# Shaping a minibinder against fumarate hydratase

This site on fumarate hydratase posed a problem of mixed chemistry. A largely polar helix ran beside loops bearing charged side chains, greasy methionines and backbone groups, so a binder had to cover nonpolar surface without stranding the polar atoms nearby. All structures and binding effects here were computed, and none of the binders was made or assayed.

Target sequence: MREIKYEEIVKSVKDMILYSATNLPKDAYKALEDAYKTEKSEVCKQVLKQILDNADIAANEARPLCQDTGLAVFFVKVGEDVKVVGGSLKKAINEGTEQGYKEGYLRASTCHWDTRANLKDEIGYNLPAVIHFDLVEGDVLDIEYAAKGGGSENVSRATVFAPAKGRKGIVEYVKQVISDAGPNPCPPLTVGVGIGGTFEKAVISSKHALFRELGSKNPDPVLESMEEELMVLLNNLGIGAMGMGGTNTVLGVHIEKNPCHIASLPVSVNVQCHSSRHMHIKL

Starting 68-residue binder: DLDEKRKKLNYSFLEIFLKNFGAQLSEGNQAELKRQMKKIIEDDPDLSIVDNHKKFFAIFQQLKEEDQ

The two are predicted to dock like this:
Amino acid sequence: MREIKYEEIVKSVKDMILYSATNLPKDAYKALEDAYKTEKSEVCKQVLKQILDNADIAANEARPLCQDTGLAVFFVKVGEDVKVVGGSLKKAINEGTEQGYKEGYLRASTCHWDTRANLKDEIGYNLPAVIHFDLVEGDVLDIEYAAKGGGSENVSRATVFAPAKGRKGIVEYVKQVISDAGPNPCPPLTVGVGIGGTFEKAVISSKHALFRELGSKNPDPVLESMEEELMVLLNNLGIGAMGMGGTNTVLGVHIEKNPCHIASLPVSVNVQCHSSRHMHIKL
Amino acid sequence: DLDEKRKKLNYSFLEIFLKNFGAQLSEGNQAELKRQMKKIIEDDPDLSIVDNHKKFFAIFQQLKEEDQ
């Protein structure tokens, strides 16, 4: 049995929120640099330079990448041999979230679905965090965090296909979702695709797919082939950086699969803007 | 000064936005787009180009609809 202190989890969560709010992750920064080097539109080459300059200013001055500081989203792998001492894991993550958003002067963005009243005085500052737990064998505590803004959420879509739609139907759907989104989610994008499961599993998988390191390959060779096809198709849409019509609409396409019901093919598409605010830690 | 660095970057972005999207508008609405974008930058110089893009694009879409 591995013991992990409540307070260490709170501090770790707070620190990852603070760091990711102002520091573009290395994989995202490199993907943007590569897009800058390969961009064929002189206008969009300048826009990509401005995106990189924006990230540099944020990091050097410890200021948020943008003022839509988002909801706190977590994917947590909890080992069966882990015991959190001094409190509960869920409470530690929420406490760390509140501390990070307060200390970093980040926006409290959670509100009541109907009245739109901010929840900061009812539940807590930018609370509740959106937390997905997965119980795993062993003694790991693996925490993935992303700040998720409204713009990229609002363009994300899900559907359930008949099985006969297959790979071609999925590719066409992803292309349609990104085409319809246009400049709204601030391209170039990371695109997450969830396939299969029950309806909610595909939706959750599409968001989790955004956390995979930009530039990494999919270990499933069929999915890797689909990702490569989509990279070509989506970059040929000509949306480009910030919608300015360039050759870099997406930085990466990441697909996660789940077993399907024999009569069903769920598909979900989630996106992340170029100013990705993600981090992961293993405690 | 952080506000000056962001303000300078935002004005550079405004020029590119206006050149690329503004050209799709009537002459009057191109001037109106420019006016509103400048006001957004001046009212809150700490906003990033990401923040301002969202606001600029919303205004552009409204003005484009008016031209039709």

Each step mutated the parent, meaning the best design so far, and was compared with it.

## Step 1: Leu2 to Ala, Ile49 to Leu

This pair underperformed in silico and was dropped. Ala2 kept target Glu61 but lost Arg63. On helix 3, Leu49 retained the isoleucine's target neighbours and added a backbone hydrogen bond to Asn54, while binder His53 lost its bond to target Pro183. The differently branched side chain may have shifted that helix.

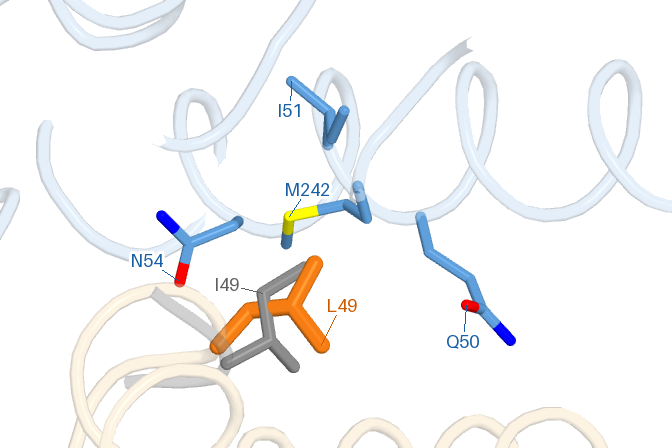
Ile49 to Leu, with the old side chain gray, the new one orange, and target Gln50, Ile51, Asn54 and Met242 blue. Here and below, any dashes link polar atoms that lie close in one sampled model; the text counts only contacts that most of the models share.

## Step 2: Leu2 to Ala, Ile16 to Leu

Predicted affinity rose, and this became the parent. Ala2 now held both target Glu61 and Arg63. On helix 1, Leu16 stayed against target Gln46 and Val47 but left Met244. Binder Lys5 reached target Ile57, while binder Ser12 lost a hydrogen bond. Since both steps shared Ala2, leucine apparently suited position 16 better than 49.

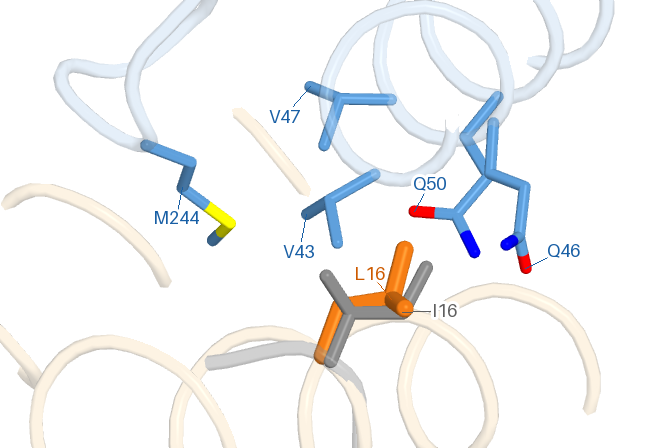
Ile16 to Leu beside target Gln46, Val47 and Met244.

## Step 3: Arg6 to Phe, His53 to Tyr

The combination was predicted to be neutral, so the parent stayed. Phe6 still lay against target Ile57 and Arg63 but could not replace arginine's hydrogen bond to the Pro64 backbone. Tyr53 kept the bond to target Pro183 and added one to the Met242 backbone. Binder Asp46 lost its polar contacts, so gains and losses may have cancelled.

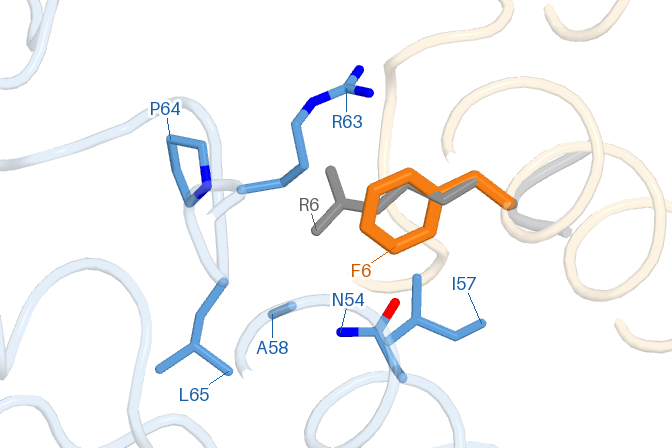
Arg6 to Phe near target Ile57, Arg63 and Pro64.

## Step 4: His53 to Phe, Lys54 to His

Predicted affinity was about the same, and neither mutation was kept. Phe53 traded the hydrogen bond to target Pro183 for nonpolar contact with Pro183 and Cys186. His54 gave up lysine's salt bridge to target Asp68. Extra packing perhaps offset these polar losses.

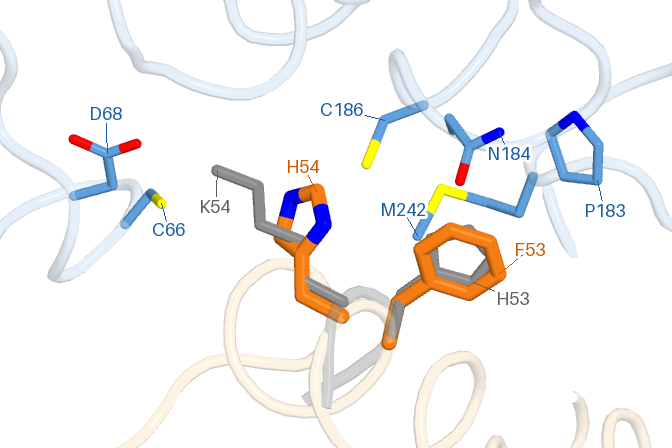
His53 to Phe and Lys54 to His with target Asp68, Pro183, Cys186 and Met242.

## Step 5: Asp46 to Pro, Asp51 to Pro

The prolines matched the parent in silico and were not retained. In the loop, Pro46 lost a salt bridge to target Arg63 and a hydrogen bond to Gln67. Pro51 left target Cys66 and Gln67 and only grazed Met242. The contacts did not explain why this cost so little.

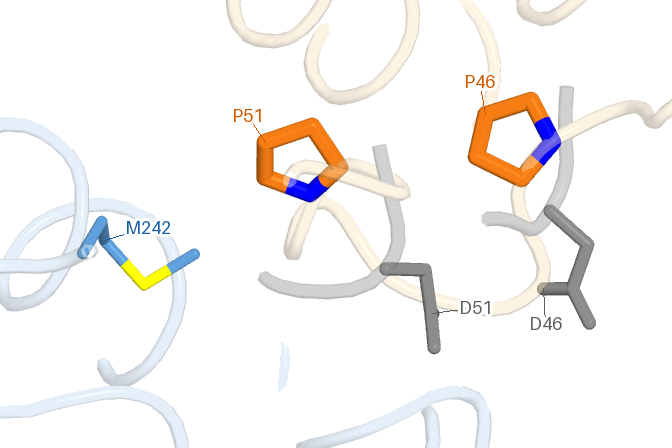
Asp46 to Pro and Asp51 to Pro with target Met242, the old binder overlaid on the new pose.

## Step 6: Phe57 to Met, Glu65 to Lys

These mutations were also predicted to be neutral, leaving the parent unchanged. Flexible, nonpolar Met57 covered target Pro183 as the ring had. Binder position 65 made no lasting target contact with either charge.

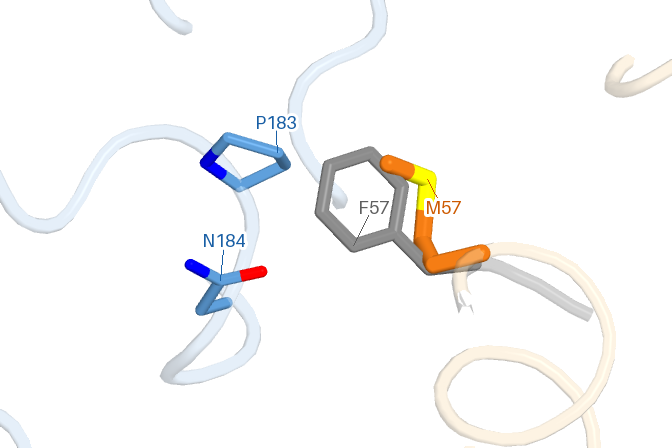
Phe57 to Met beside target Pro183 and Asn184.

## Step 7: Leu9 to Phe, Phe17 to Pro

Predicted affinity fell sharply, and the pair was discarded. Leu9 had rested on target Gln50, Asp53 and Asn54, and Phe17 on Met244, but the mutant could not be placed reliably. Proline may have disrupted helix 1, or the larger residue at 9 may have crowded the target helix.

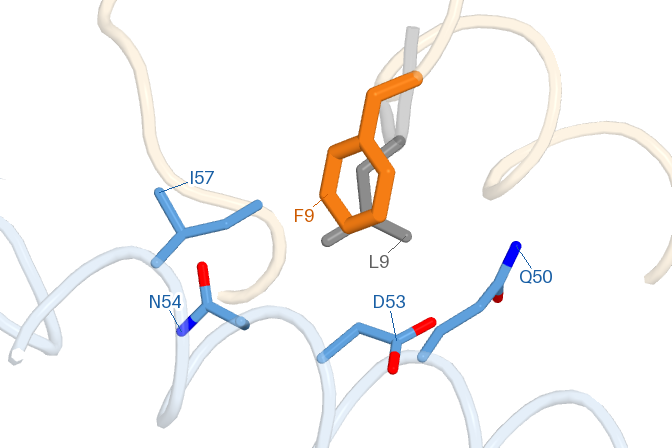
Leu9 to Phe with target Gln50, Asp53, Asn54 and Ile57.

## Step 8: Asn20 to His, Gln30 to Arg

This variant outperformed the parent in silico and replaced it. His20 preserved asparagine's contact with target Met244 and added a hydrogen bond to its backbone, while binder Lys19 reached target Val43. Position 30, on helix 2, had no stable target contact before or after. That made histidine, a ring able to both pack and bond, the likelier contributor, though it was not tried alone.

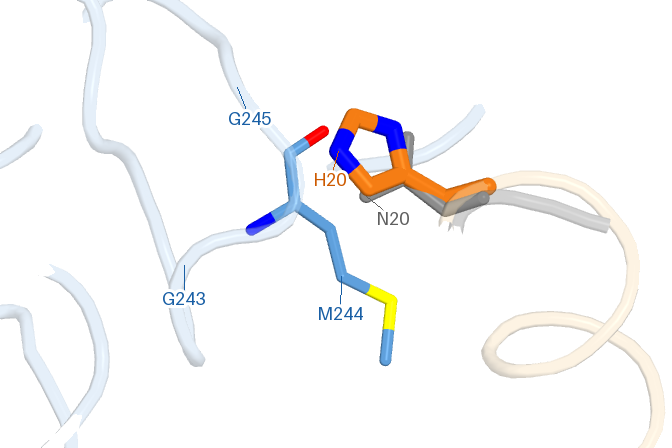
Asn20 to His beside target Gly243, Met244 and Gly245.

## Step 9: Ala2 to Tyr, His53 to Phe

The pair was predicted to be strongly deleterious and was dropped. The binder sat differently: Tyr2 left target Glu61 and Arg63 for Gln67, Leu106 and Arg107, and Phe53 lost the Pro183 bond and met Val47 and Met244. Phe53 had been tolerated in step 4, casting suspicion on the bulky tyrosine or the combination.

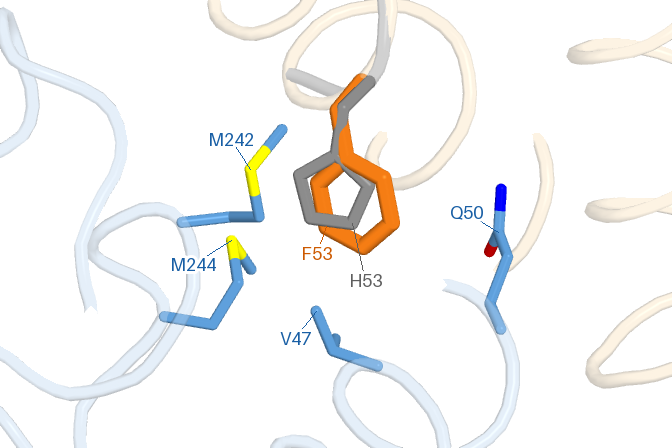
His53 to Phe with target Val47, Met242 and Met244, the old binder overlaid on the new pose.

## Step 10: Leu47 to Glu, Ser48 to Leu

Predicted affinity was much lower, so the parent stood. Leu47 had leaned on target Gln67, which Glu47 hardly reached. Leu48 touched target Leu65 and Cys66 but lacked serine's hydroxyl and its bond to the Leu65 backbone. Binder Lys5 also lost its salt bridge to target Glu61, suggesting that this loop helped seat the helices.

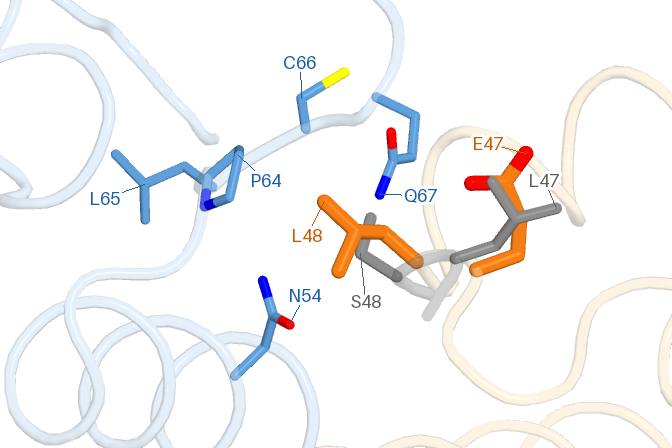
Leu47 to Glu and Ser48 to Leu near target Leu65, Cys66 and Gln67.

## Step 11: Asp3 to Glu, Arg6 to Lys

These mutations underperformed in silico and were set aside. Glu3 preserved the salt bridge to target Arg63. Lys6 lost arginine's packing and its bond to target Pro64, leaving a positive charge near Arg63, and binder Lys5 let go of target Ile57 and Glu61. Repulsion without compensating contact was a plausible cause.

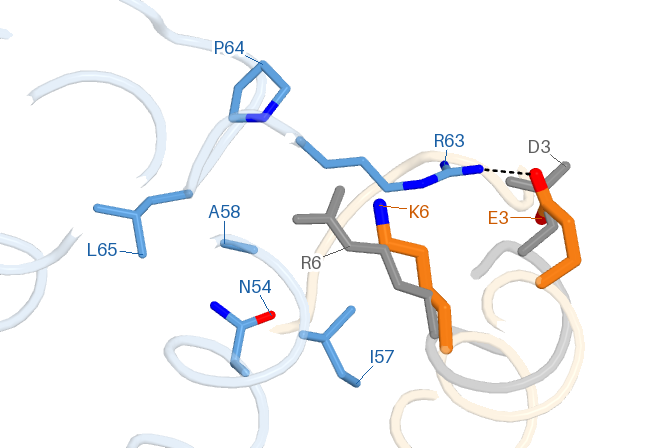
Asp3 to Glu and Arg6 to Lys near target Ile57, Arg63 and Pro64.

## Step 12: Ala2 to Lys, Ser12 to His

Predicted affinity fell steeply, and neither mutation was carried forward. Lys2 kept alanine's target neighbours. His12 hydrogen-bonded to target Gln46 and Gln50, where serine's backbone had bonded to Gln50. Binder Lys5 and Phe13 lost target Ile57 and Gln50, respectively. Added bulk may have displaced helix 1, but the contacts poorly explained so large a drop.

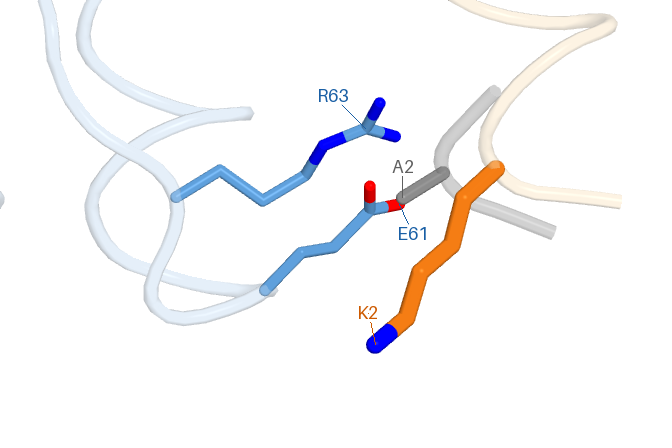
Ala2 to Lys beside target Glu61 and Arg63.

## Step 13: Glu27 to Pro, Val50 to Ile

The predicted effect was neutral, and the parent remained. Neither residue at binder position 27 engaged the target steadily. Ile50, one carbon larger than valine, kept target Cys66 and reached His274 without evident benefit.

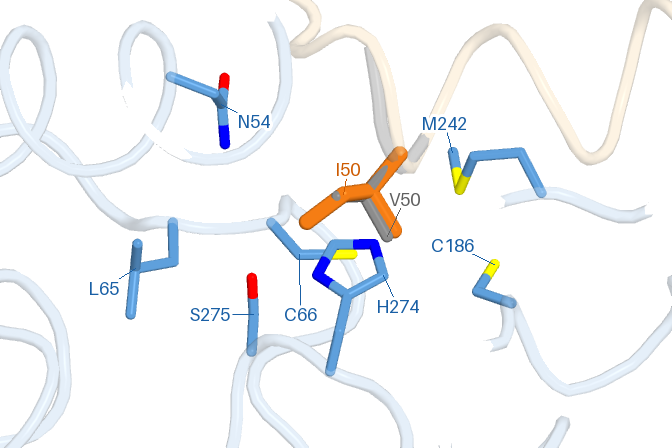
Val50 to Ile near target Cys66 and His274.

## Step 14: Leu9 to Phe, His53 to Asp

This variant greatly underperformed in silico and was rejected. No reliable binding geometry emerged. His53 had bonded to target Pro183 and nestled against Cys186 and Met242, where burying a carboxylate could be costly. Phe9 had now appeared in both variants that could not be placed, though never alone.

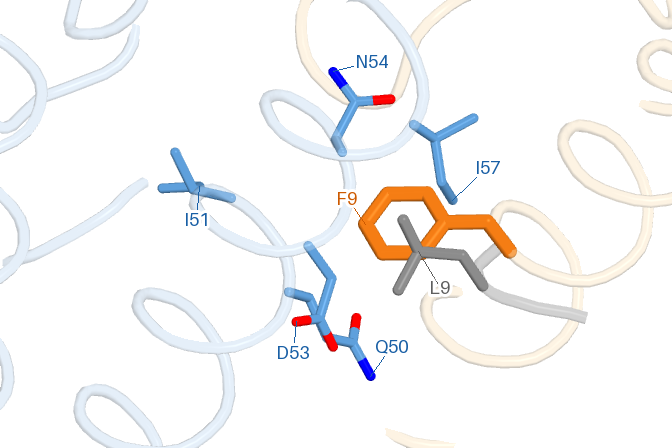
Leu9 to Phe with target Gln50, Asp53 and Asn54.

## Step 15: Arg6 to Phe, Phe57 to Met

Together these were predicted to be beneficial, and both were kept. Phe6 gave up the bond to target Pro64 but added Ile57 alongside Arg63, plausibly because an uncharged ring suited both neighbours. Met57 retained target Pro183 and lost Asn184. Binder Ile49 gained a backbone hydrogen bond to target Asn54, while binder Asp46 lost its salt bridge. Each mutation had earlier belonged to a neutral pair, so the benefit seemed to depend on context.

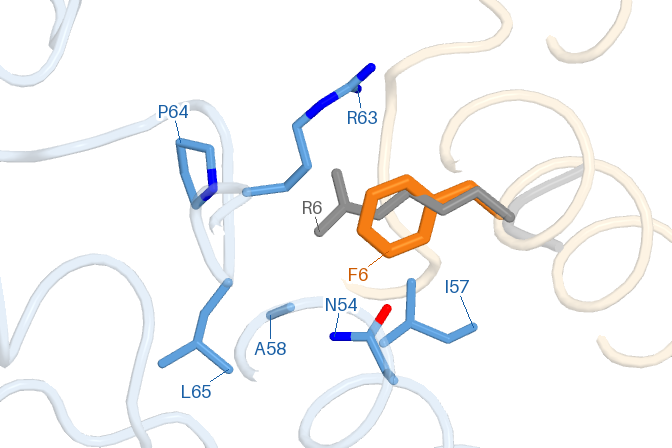
Arg6 to Phe among target Asn54, Ile57, Arg63 and Pro64.

## What this target wants from a binder

The best design came from step 15, with far higher predicted affinity than the start and a confidently modelled interface. It carried Leu2 to Ala, Arg6 to Phe, Ile16 to Leu, Asn20 to His, Gln30 to Arg and Phe57 to Met.

Final sequence: DADEKFKKLNYSFLELFLKHFGAQLSEGNRAELKRQMKKIIEDDPDLSIVDNHKKFMAIFQQLKEEDQ

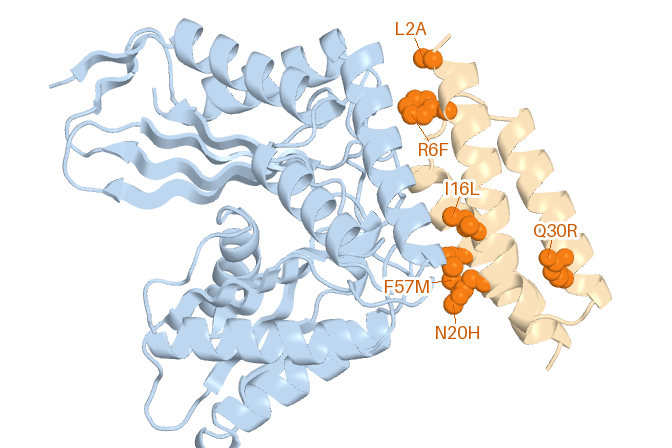
The final complex, with the target pale blue, the binder pale orange and the mutated side chains as orange spheres.

On binder helix 1, the predictions favored a small residue at 2, an aromatic ring at 6 against target Ile57 and Arg63, and leucines at 9 and 16 along the target helix. Binder Phe13, Phe17 and Phe21 gathered around target Met244, with binder His20 bonding to its backbone.

In the binder's loop and helix 3, they favored keeping Leu47, a small hydrogen-bonding residue at 48, and isoleucine at 49. Position 53 accepted several rings in step 3 and step 4, and positions 50 and 57 accommodated different nonpolar side chains. Salt bridges from 46 and 54 appeared dispensable.

Because mutations came in pairs, individual blame remained uncertain. The predictions disfavored designs with tyrosine or lysine at 2, lysine at 6, larger rings at 9 or 12, proline at 17, glutamate and leucine at 47 and 48, or a negative charge at 53.